The target is a DUF6908 domain-containing protein from Bacteroidales.

Target sequence: MKTLDRKAAEIFRALLALQTTKIDNSDGTYMPVYLELIGRIDNYNFFSLAHYGQQNGDAMRDPEMLFALHKETQQFIPYYYRNDYCGIEQNSVKWSEDGIALNPRLQAEHTTFANQWLRNIAAQQGIL

Starting binder: GRRILRVSGTYDPSDAKSRLLILRPYNQNNLGPSAAMLNLDRSPVPEERTKEVFDGGSTLRLRAVRRGDTIRYDVELESPVPTRLTARVIPL

Backbone model:
Amino acid sequence: MKTLDRKAAEIFRALLALQTTKIDNSDGTYMPVYLELIGRIDNYNFFSLAHYGQQNGDAMRDPEMLFALHKETQQFIPYYYRNDYCGIEQNSVKWSEDGIALNPRLQAEHTTFANQWLRNIAAQQGIL
Amino acid sequence: GRRILRVSGTYDPSDAKSRLLILRPYNQNNLGPSAAMLNLDRSPVPEERTKEVFDGGSTLRLRAVRRGDTIRYDVELESPVPTRLTARVIPL
Repeated sequence: MKTLDRKAAEIFRALLALQTTKIDNSDGTYMPVYLELIGRIDNYNFFSLAHYGQQNGDAMRDPEMLFALHKETQQFIPYYYRNDYCGIEQNSVKWSEDGIALNPRLQAEHTTFANQWLRNIAAQQGIL
Repeated sequence: GRRILRVSGTYDPSDAKSRLLILRPYNQNNLGPSAAMLNLDRSPVPEERTKEVFDGGSTLRLRAVRRGDTIRYDVELESPVPTRLTARVIPL
């Protein structure tokens, strides 16, 4: 499994250090970022990072990505992507008691996207 | 066996223009992303939604109704395995 690069991981940790669910540091120029701890299993904490839009009164993920943080290594594993405007939902890792189901190619693509997306978030929200 | 988890709450629309109810069913075997979302200020009430989650192995039912100045929501998750459900309301 690929993990976030060093810069993206630093950005993610900086977002977590703000200790807020909604991060909106722009003057209305950019979408707020939503960050949520969604679960814990063994040595992992799981997070959602999302932009939420609206379409005809419906909430829209644009996108949502999920991340597993390994407590010992402090590395982030992107494992899910959803964009409701495009009708895309992708699981690159499924976590279970019996093991992990991994799509290595898709997980690498999720990691590449997440690295760039976190850099965009940092620029837009003035993080780091 | 089949297991049923129920969560309910009341939403008071006193402050924000749009509020999002986010439902995240999960279990130790599937921290899947099957979040269901309802915009409490913009969705018609009464409302009922049913969604299959965890590849169709579980069913989430959401009912929301207006009660005076508040909205009551009731969520039922039916699953073949023990499952947790979190419900959060966030401002958009």

Every structure and outcome we discuss is a computed prediction, untested by experiment.

## Variant 1

Our starting binder is the first reference, and we try Q28E, N30D and G56H. Binder Q28 rests against target E97, N30 grazes target W95, and G56 has no stable contact. We flag a possible affinity loss. The model cannot place this variant confidently, perhaps because the new carboxylates repel target E97.

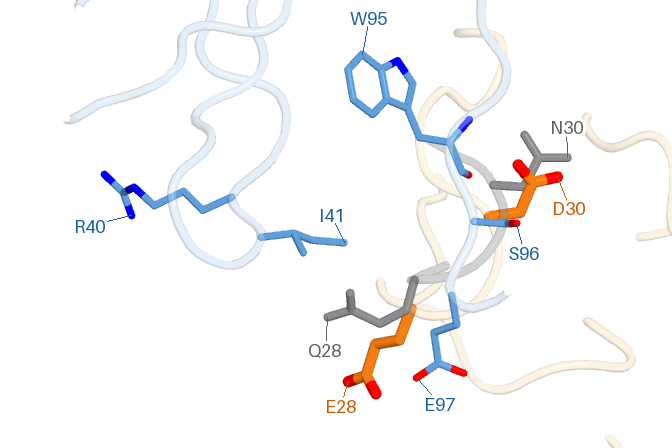
Q28E and N30D near target W95, S96 and E97, with old side chains gray, new ones orange and target residues blue. Each close-up shows one of several predicted models, with close polar atoms joined by dashes; a bond that most other predictions lack is treated as absent in the text.

## Variant 2

Next come S18Y, P33M and A36E. Binder P33 sits against target L66 and Y80, S18 brushes target Q54, and A36 has no regular partner. With these introduced, predicted affinity falls. The pose becomes uncertain, and losing proline's rigidity may have loosened the loop.

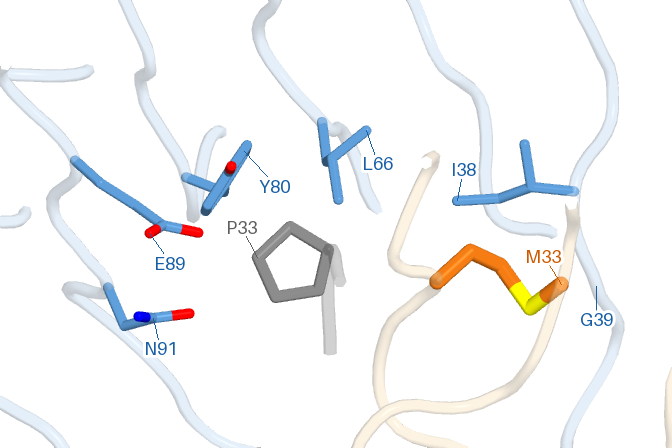
P33M, overlaid on the reference pose, near target L66 and Y80.

## Variant 3

Now take L20F, N29S and L92F. Both binder leucines touch target Y52, while N29 skims target W95 through E97. If we introduce these mutations, we expect much looser binding. No reliable pose emerges; two aromatic rings may crowd that tyrosine.

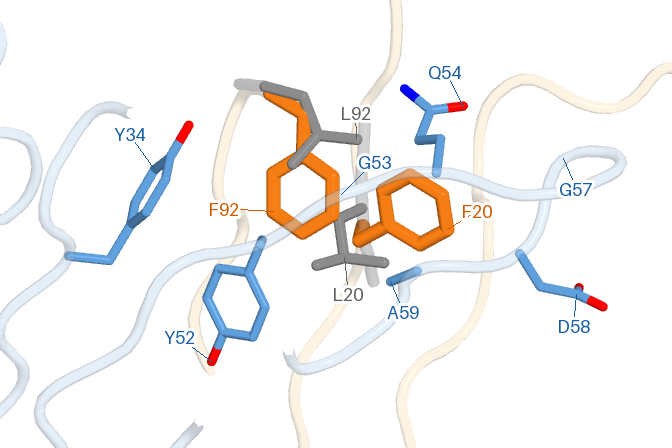
L20F and L92F around target Y34, Y52 and A59.

## Variant 4

Here we combine I22L, R49Q and I90V. The binder's two strand isoleucines meet target Y52, I90 also meets target Y34, and R49 grazes target D58. Predicted engagement fades sharply. The binder's placement is unresolved, suggesting that packing around these tyrosines depends on shape as well as hydrophobicity.

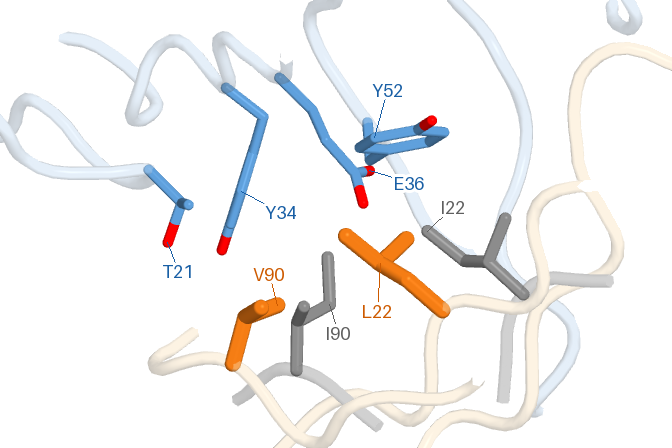
I22L and I90V beside target Y34 and Y52.

## Variant 5

Consider N30W and R88S. Binder N30 brushes target W95, while R88 hydrogen-bonds to target T21 and forms a salt bridge with target E36. We flag possibly no change in predicted affinity, and keep the reference. The tryptophan finds no lasting contact, but serine hydrogen-bonds to target E36, which may partly replace the bridge.

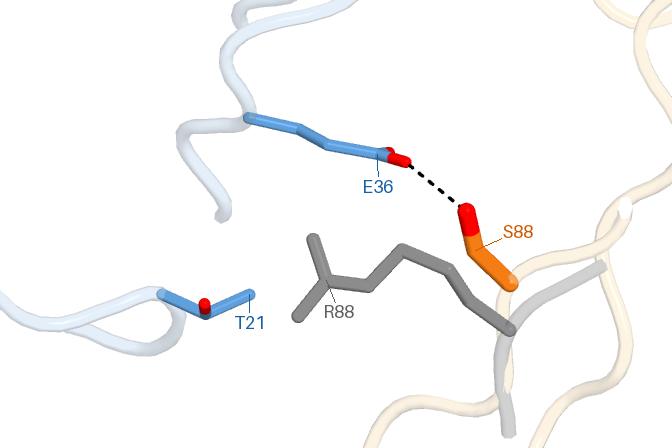
R88S beside target T21 and E36.

## Variant 6

L5V lies in the binder's first strand and A16S in a loop, and neither original residue touches the target steadily. With both introduced, predicted affinity rises, making this our reference. Neither replacement gains a partner, and binder P33 loses contact with target L66, so the contacts do not explain the gain.

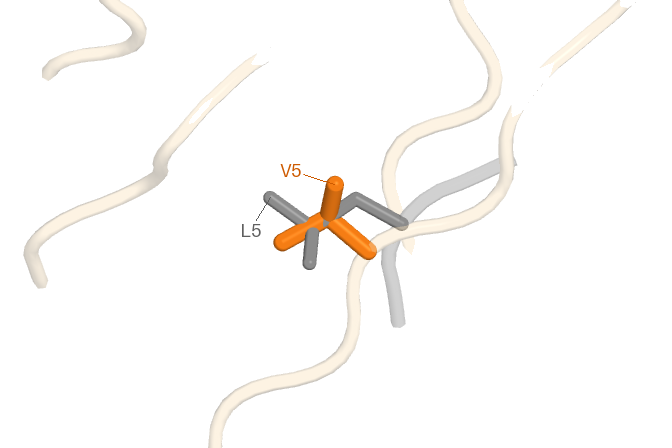
L5V, with no target residue near enough to draw.

## Variant 7

We turn to G32I, P91I and L92I. The original backbones hydrogen-bond to target Y79, Y34 and K22, respectively. If we introduce these isoleucines, we expect far looser binding. There is no dependable pose, possibly because branching close to the backbone disfavors the loop shapes those bonds require.

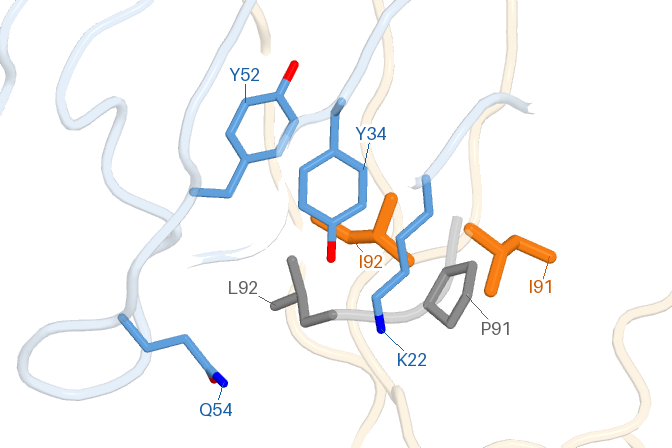
P91I and L92I, overlaid on the reference pose, near target K22, Y34 and Y52.

## Variant 8

Next are Y26W and M37L. Binder Y26 lacks a steady partner, while M37, on strand three, lies against target Y52, A59 and R61. Modelled engagement likely remains steady, so neither mutation is kept. Leucine retains methionine's partners. Tryptophan hydrogen-bonds to the target's I38 backbone and covers its I38, G39, I41 and F46, so added contacts need not mean a better design.

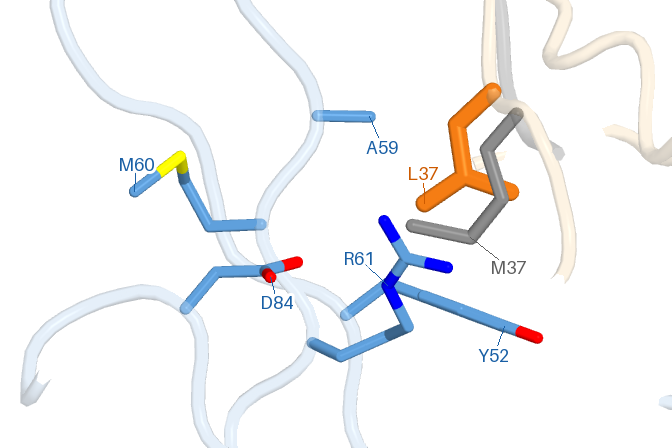
M37L among target Y52, A59 and R61.

## Variant 9

Now M37L comes with T10E and N29Y. Binder M37 touches target Y52, A59 and R61, T10 has no stable contact, and N29 skims target W95 and S96. We flag a possible gain in predicted affinity, and all three enter the reference. The contacts are essentially unchanged, leaving the cause unclear.

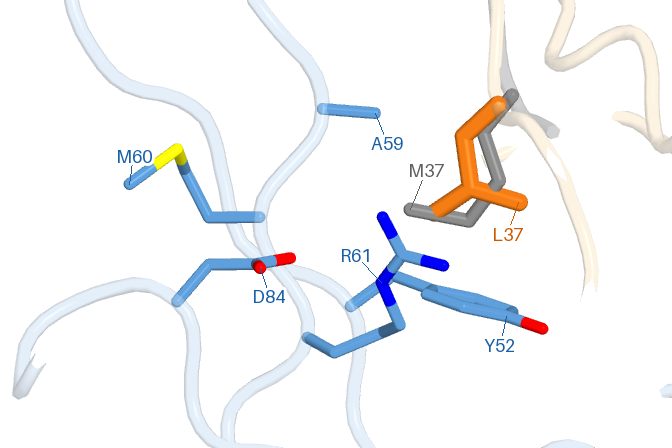
M37L beside target Y52, A59, M60 and R61.

## Variant 10

We try L31P, A35L and L37M. Binder L31 nestles against target I41 and W95 through E97, pairing backbones with W95. The binder's A35 backbone bonds to target R61, and L37 touches target Y52, A59 and R61. With these introduced, predicted affinity falls steeply. Proline shifts toward target I38 and F46, and backbone bonds to target R61, Y79, W95 and E97 disappear. Lacking an amide hydrogen, proline may disrupt the loop's pairing, though the other mutations could contribute.

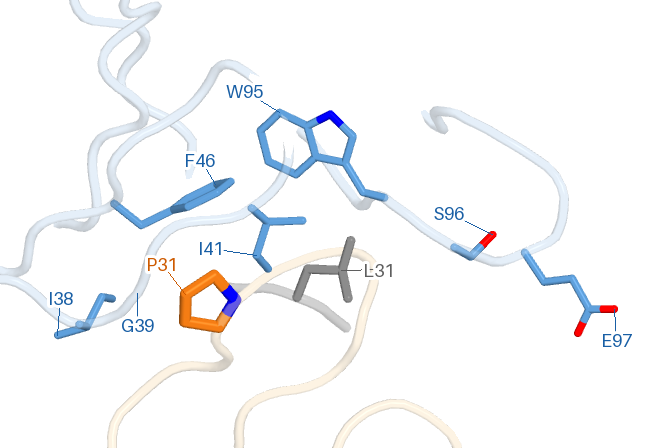
L31P near target I38, I41, F46 and W95.

## Variant 11

Here L37M accompanies N39D. Binder L37 has its usual three partners, and N39 hydrogen-bonds to the target's G57 backbone. If we introduce both, we expect much looser binding. Methionine keeps those partners, aspartate switches to target Q54, and bonds to the target's I38 and E97 backbones vanish. Aspartate cannot donate asparagine's hydrogen bond, which may be part of the cost.

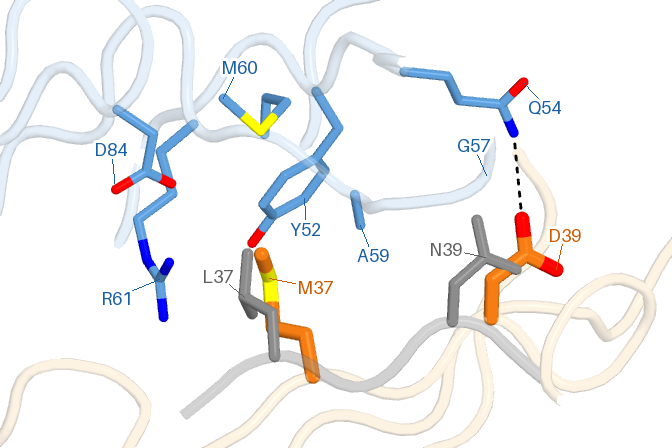
L37M and N39D near target Y52, Q54 and G57.

## Variant 12

Now we pair L37M, facing target Y52, A59 and R61, with R84K, where arginine has no steady contact. Predicted engagement fades sharply. Lysine also lacks a partner and methionine keeps the same neighbors, yet binder Y26 releases target I38, and binder Q28 loses its backbone bond to target E97. This points toward position 37 without isolating it: branched leucine may seat the binder better than flexible methionine.

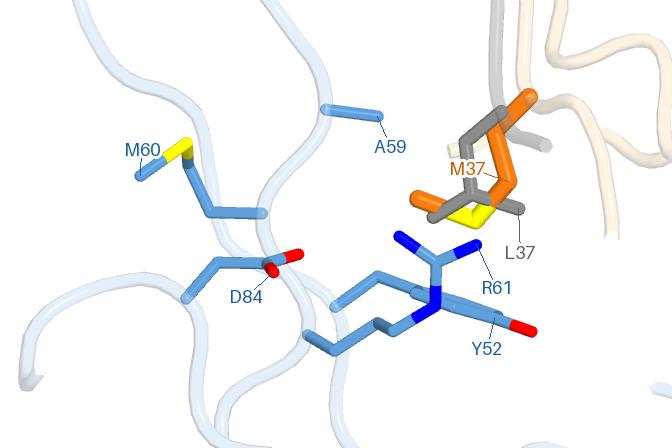
L37M among target Y52, A59 and R61.

## Variant 13

Take L31F, N39E and D55E. Binder L31 lies against target I41 and W95 through E97, N39 bonds to target G57, and D55 has no regular partner. We flag a possible large loss in predicted affinity. Phenylalanine trades target S96 and E97 for F46, binder E39 turns to target Q54, and binder I90 leaves target Y52. Those shifts may outweigh a new salt bridge from binder E55 to target K94.

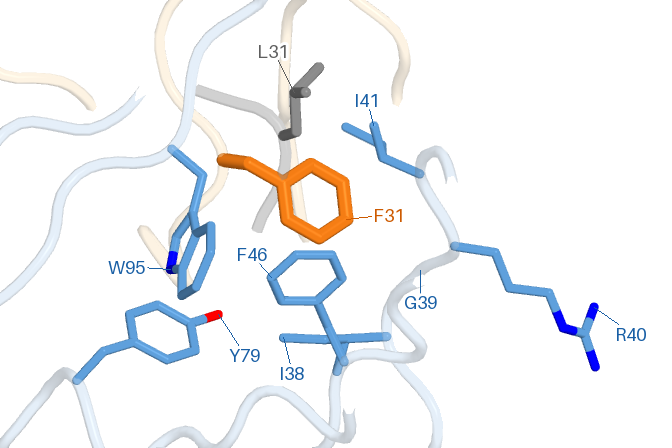
L31F near target I41, F46 and W95.

## Variant 14

Next come R24K, N30F and R88H. Binder R24 forms salt bridges with target E36 and E64, R88 also pairs with that E36, and N30 grazes target W95. With these introduced, predicted affinity plunges. The model settles on no clear pose. Since positions 30 and 88 tolerate the earlier substitutions, suspicion falls on R24K: lysine may span two carboxylates less well than arginine's broad guanidinium group.

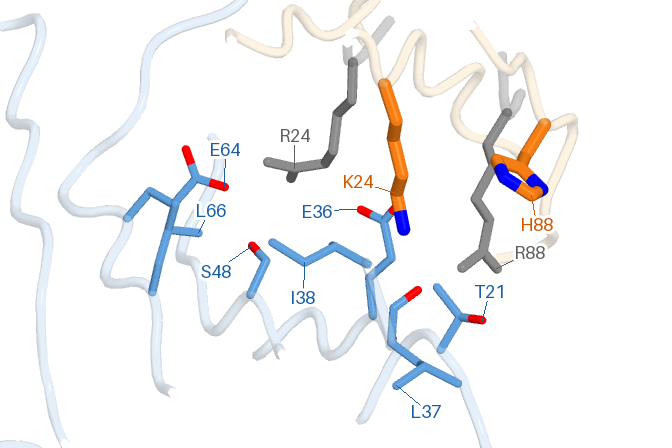
R24K and R88H, overlaid on the reference pose, near target T21, E36 and E64.

## Variant 15

A36V changes the binder's third strand and V45T a loop, both at sites without steady target contact. If we introduce them, we expect tighter binding, so this becomes the reference. Neither gains a partner, and binder E48 now approaches the similarly charged target D58. The contacts offer no explanation, though valine's preference for strands might help.

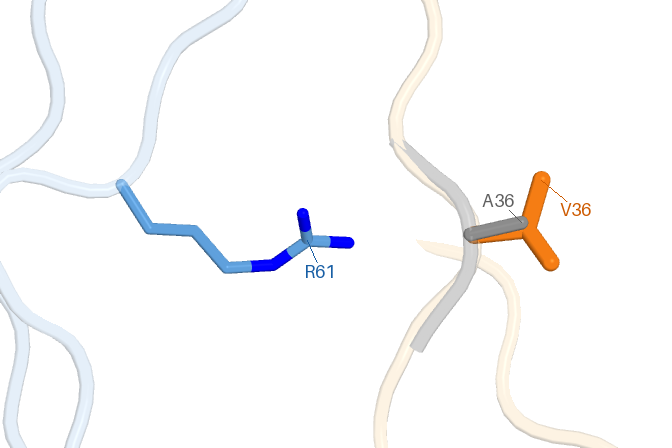
A36V near target R61.

## Variant 16

Consider Y29N and L31H. Binder Y29 lightly touches the target around W95, while L31 lies against target I41 and W95 through E97. Modelled engagement likely fades. Asparagine makes only glancing contact, and histidine keeps leucine's partners while adding a bond to the target's E97 backbone. Burying a polar ring may be costly, and binder R42 also loses its salt bridge to target D58.

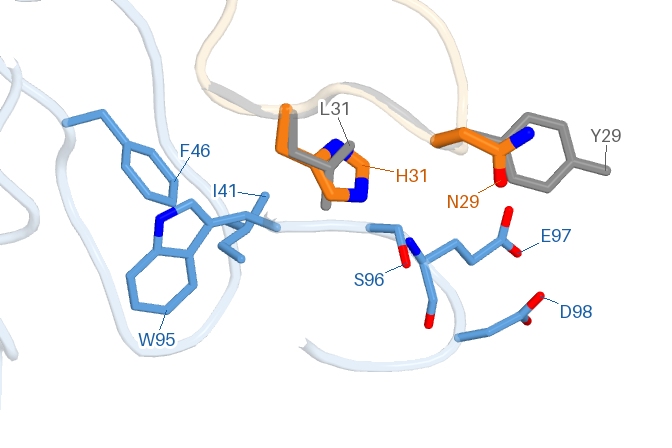
Y29N and L31H near target I41, W95 and E97.

## Variant 17

We try L37R and R42G. Binder L37 rests on target Y52, A59 and R61, and R42 pairs with target D58. We flag a possible steep loss in predicted affinity. No trustworthy pose remains, plausibly because we put positive charge beside target R61 while removing a salt bridge.

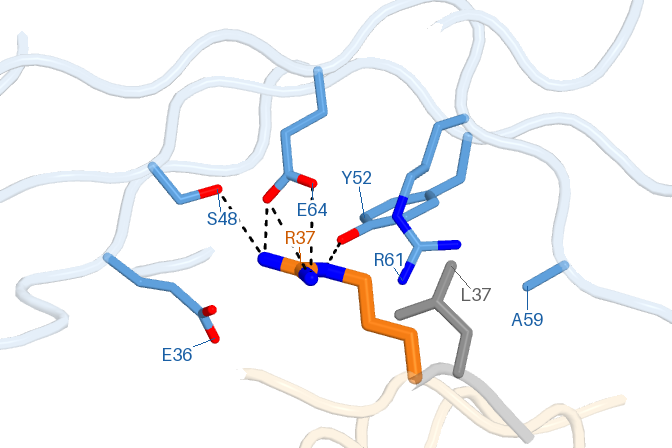
L37R near target Y52, A59 and R61.

## Variant 18

Here we combine Q28H and R42N. Binder Q28 leans on target E97 and pairs backbones with it, while R42 bridges to target D58. With both introduced, predicted affinity falls sharply. Histidine only brushes the target, asparagine has no stable partner, and binder L31 loses its backbone bond to target W95. Two separate attachments appear to suffer together.

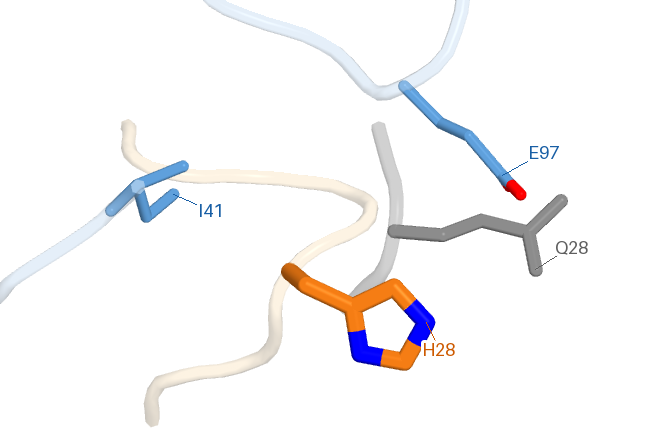
Q28H beside target I41 and E97.

## What this target wants

Variant 15 is the best overall, predicted to bind far better than the start. It carries L5V, T10E, A16S, N29Y, A36V, M37L and V45T.

Final binder: GRRIVRVSGEYDPSDSKSRLLILRPYNQYNLGPSAVLLNLDRSPTPEERTKEVFDGGSTLRLRAVRRGDTIRYDVELESPVPTRLTARVIPL

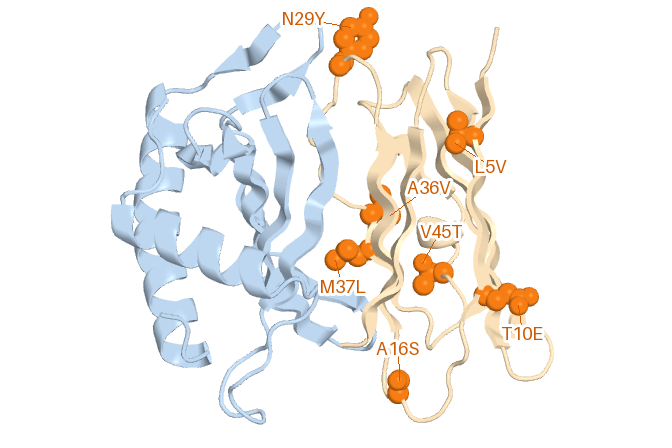
The final complex, with the target pale blue, the binder pale orange and side chains that differ from the start as orange spheres.

The predictions favor aliphatic side chains around target Y52: leucine at binder positions 20, 37 and 92, and isoleucine at 22 and 90. They also favor a binder loop with Q28, L31 and G32, whose backbones bond to target E97, W95 and Y79. For polar contacts, they favor binder R24 against target E36 and E64, binder R42 against target D58, and a neutral amide at position 39 for the target's G57 backbone. Binder position 88 seems able to manage with a small hydrogen-bonding residue.

Because the mutations come in groups, these preferences are inferences. With that caution, the predictions argue against aromatic bulk around target Y52, methionine or arginine at binder position 37, acids at 28 or 39, and proline or aromatic rings at 31.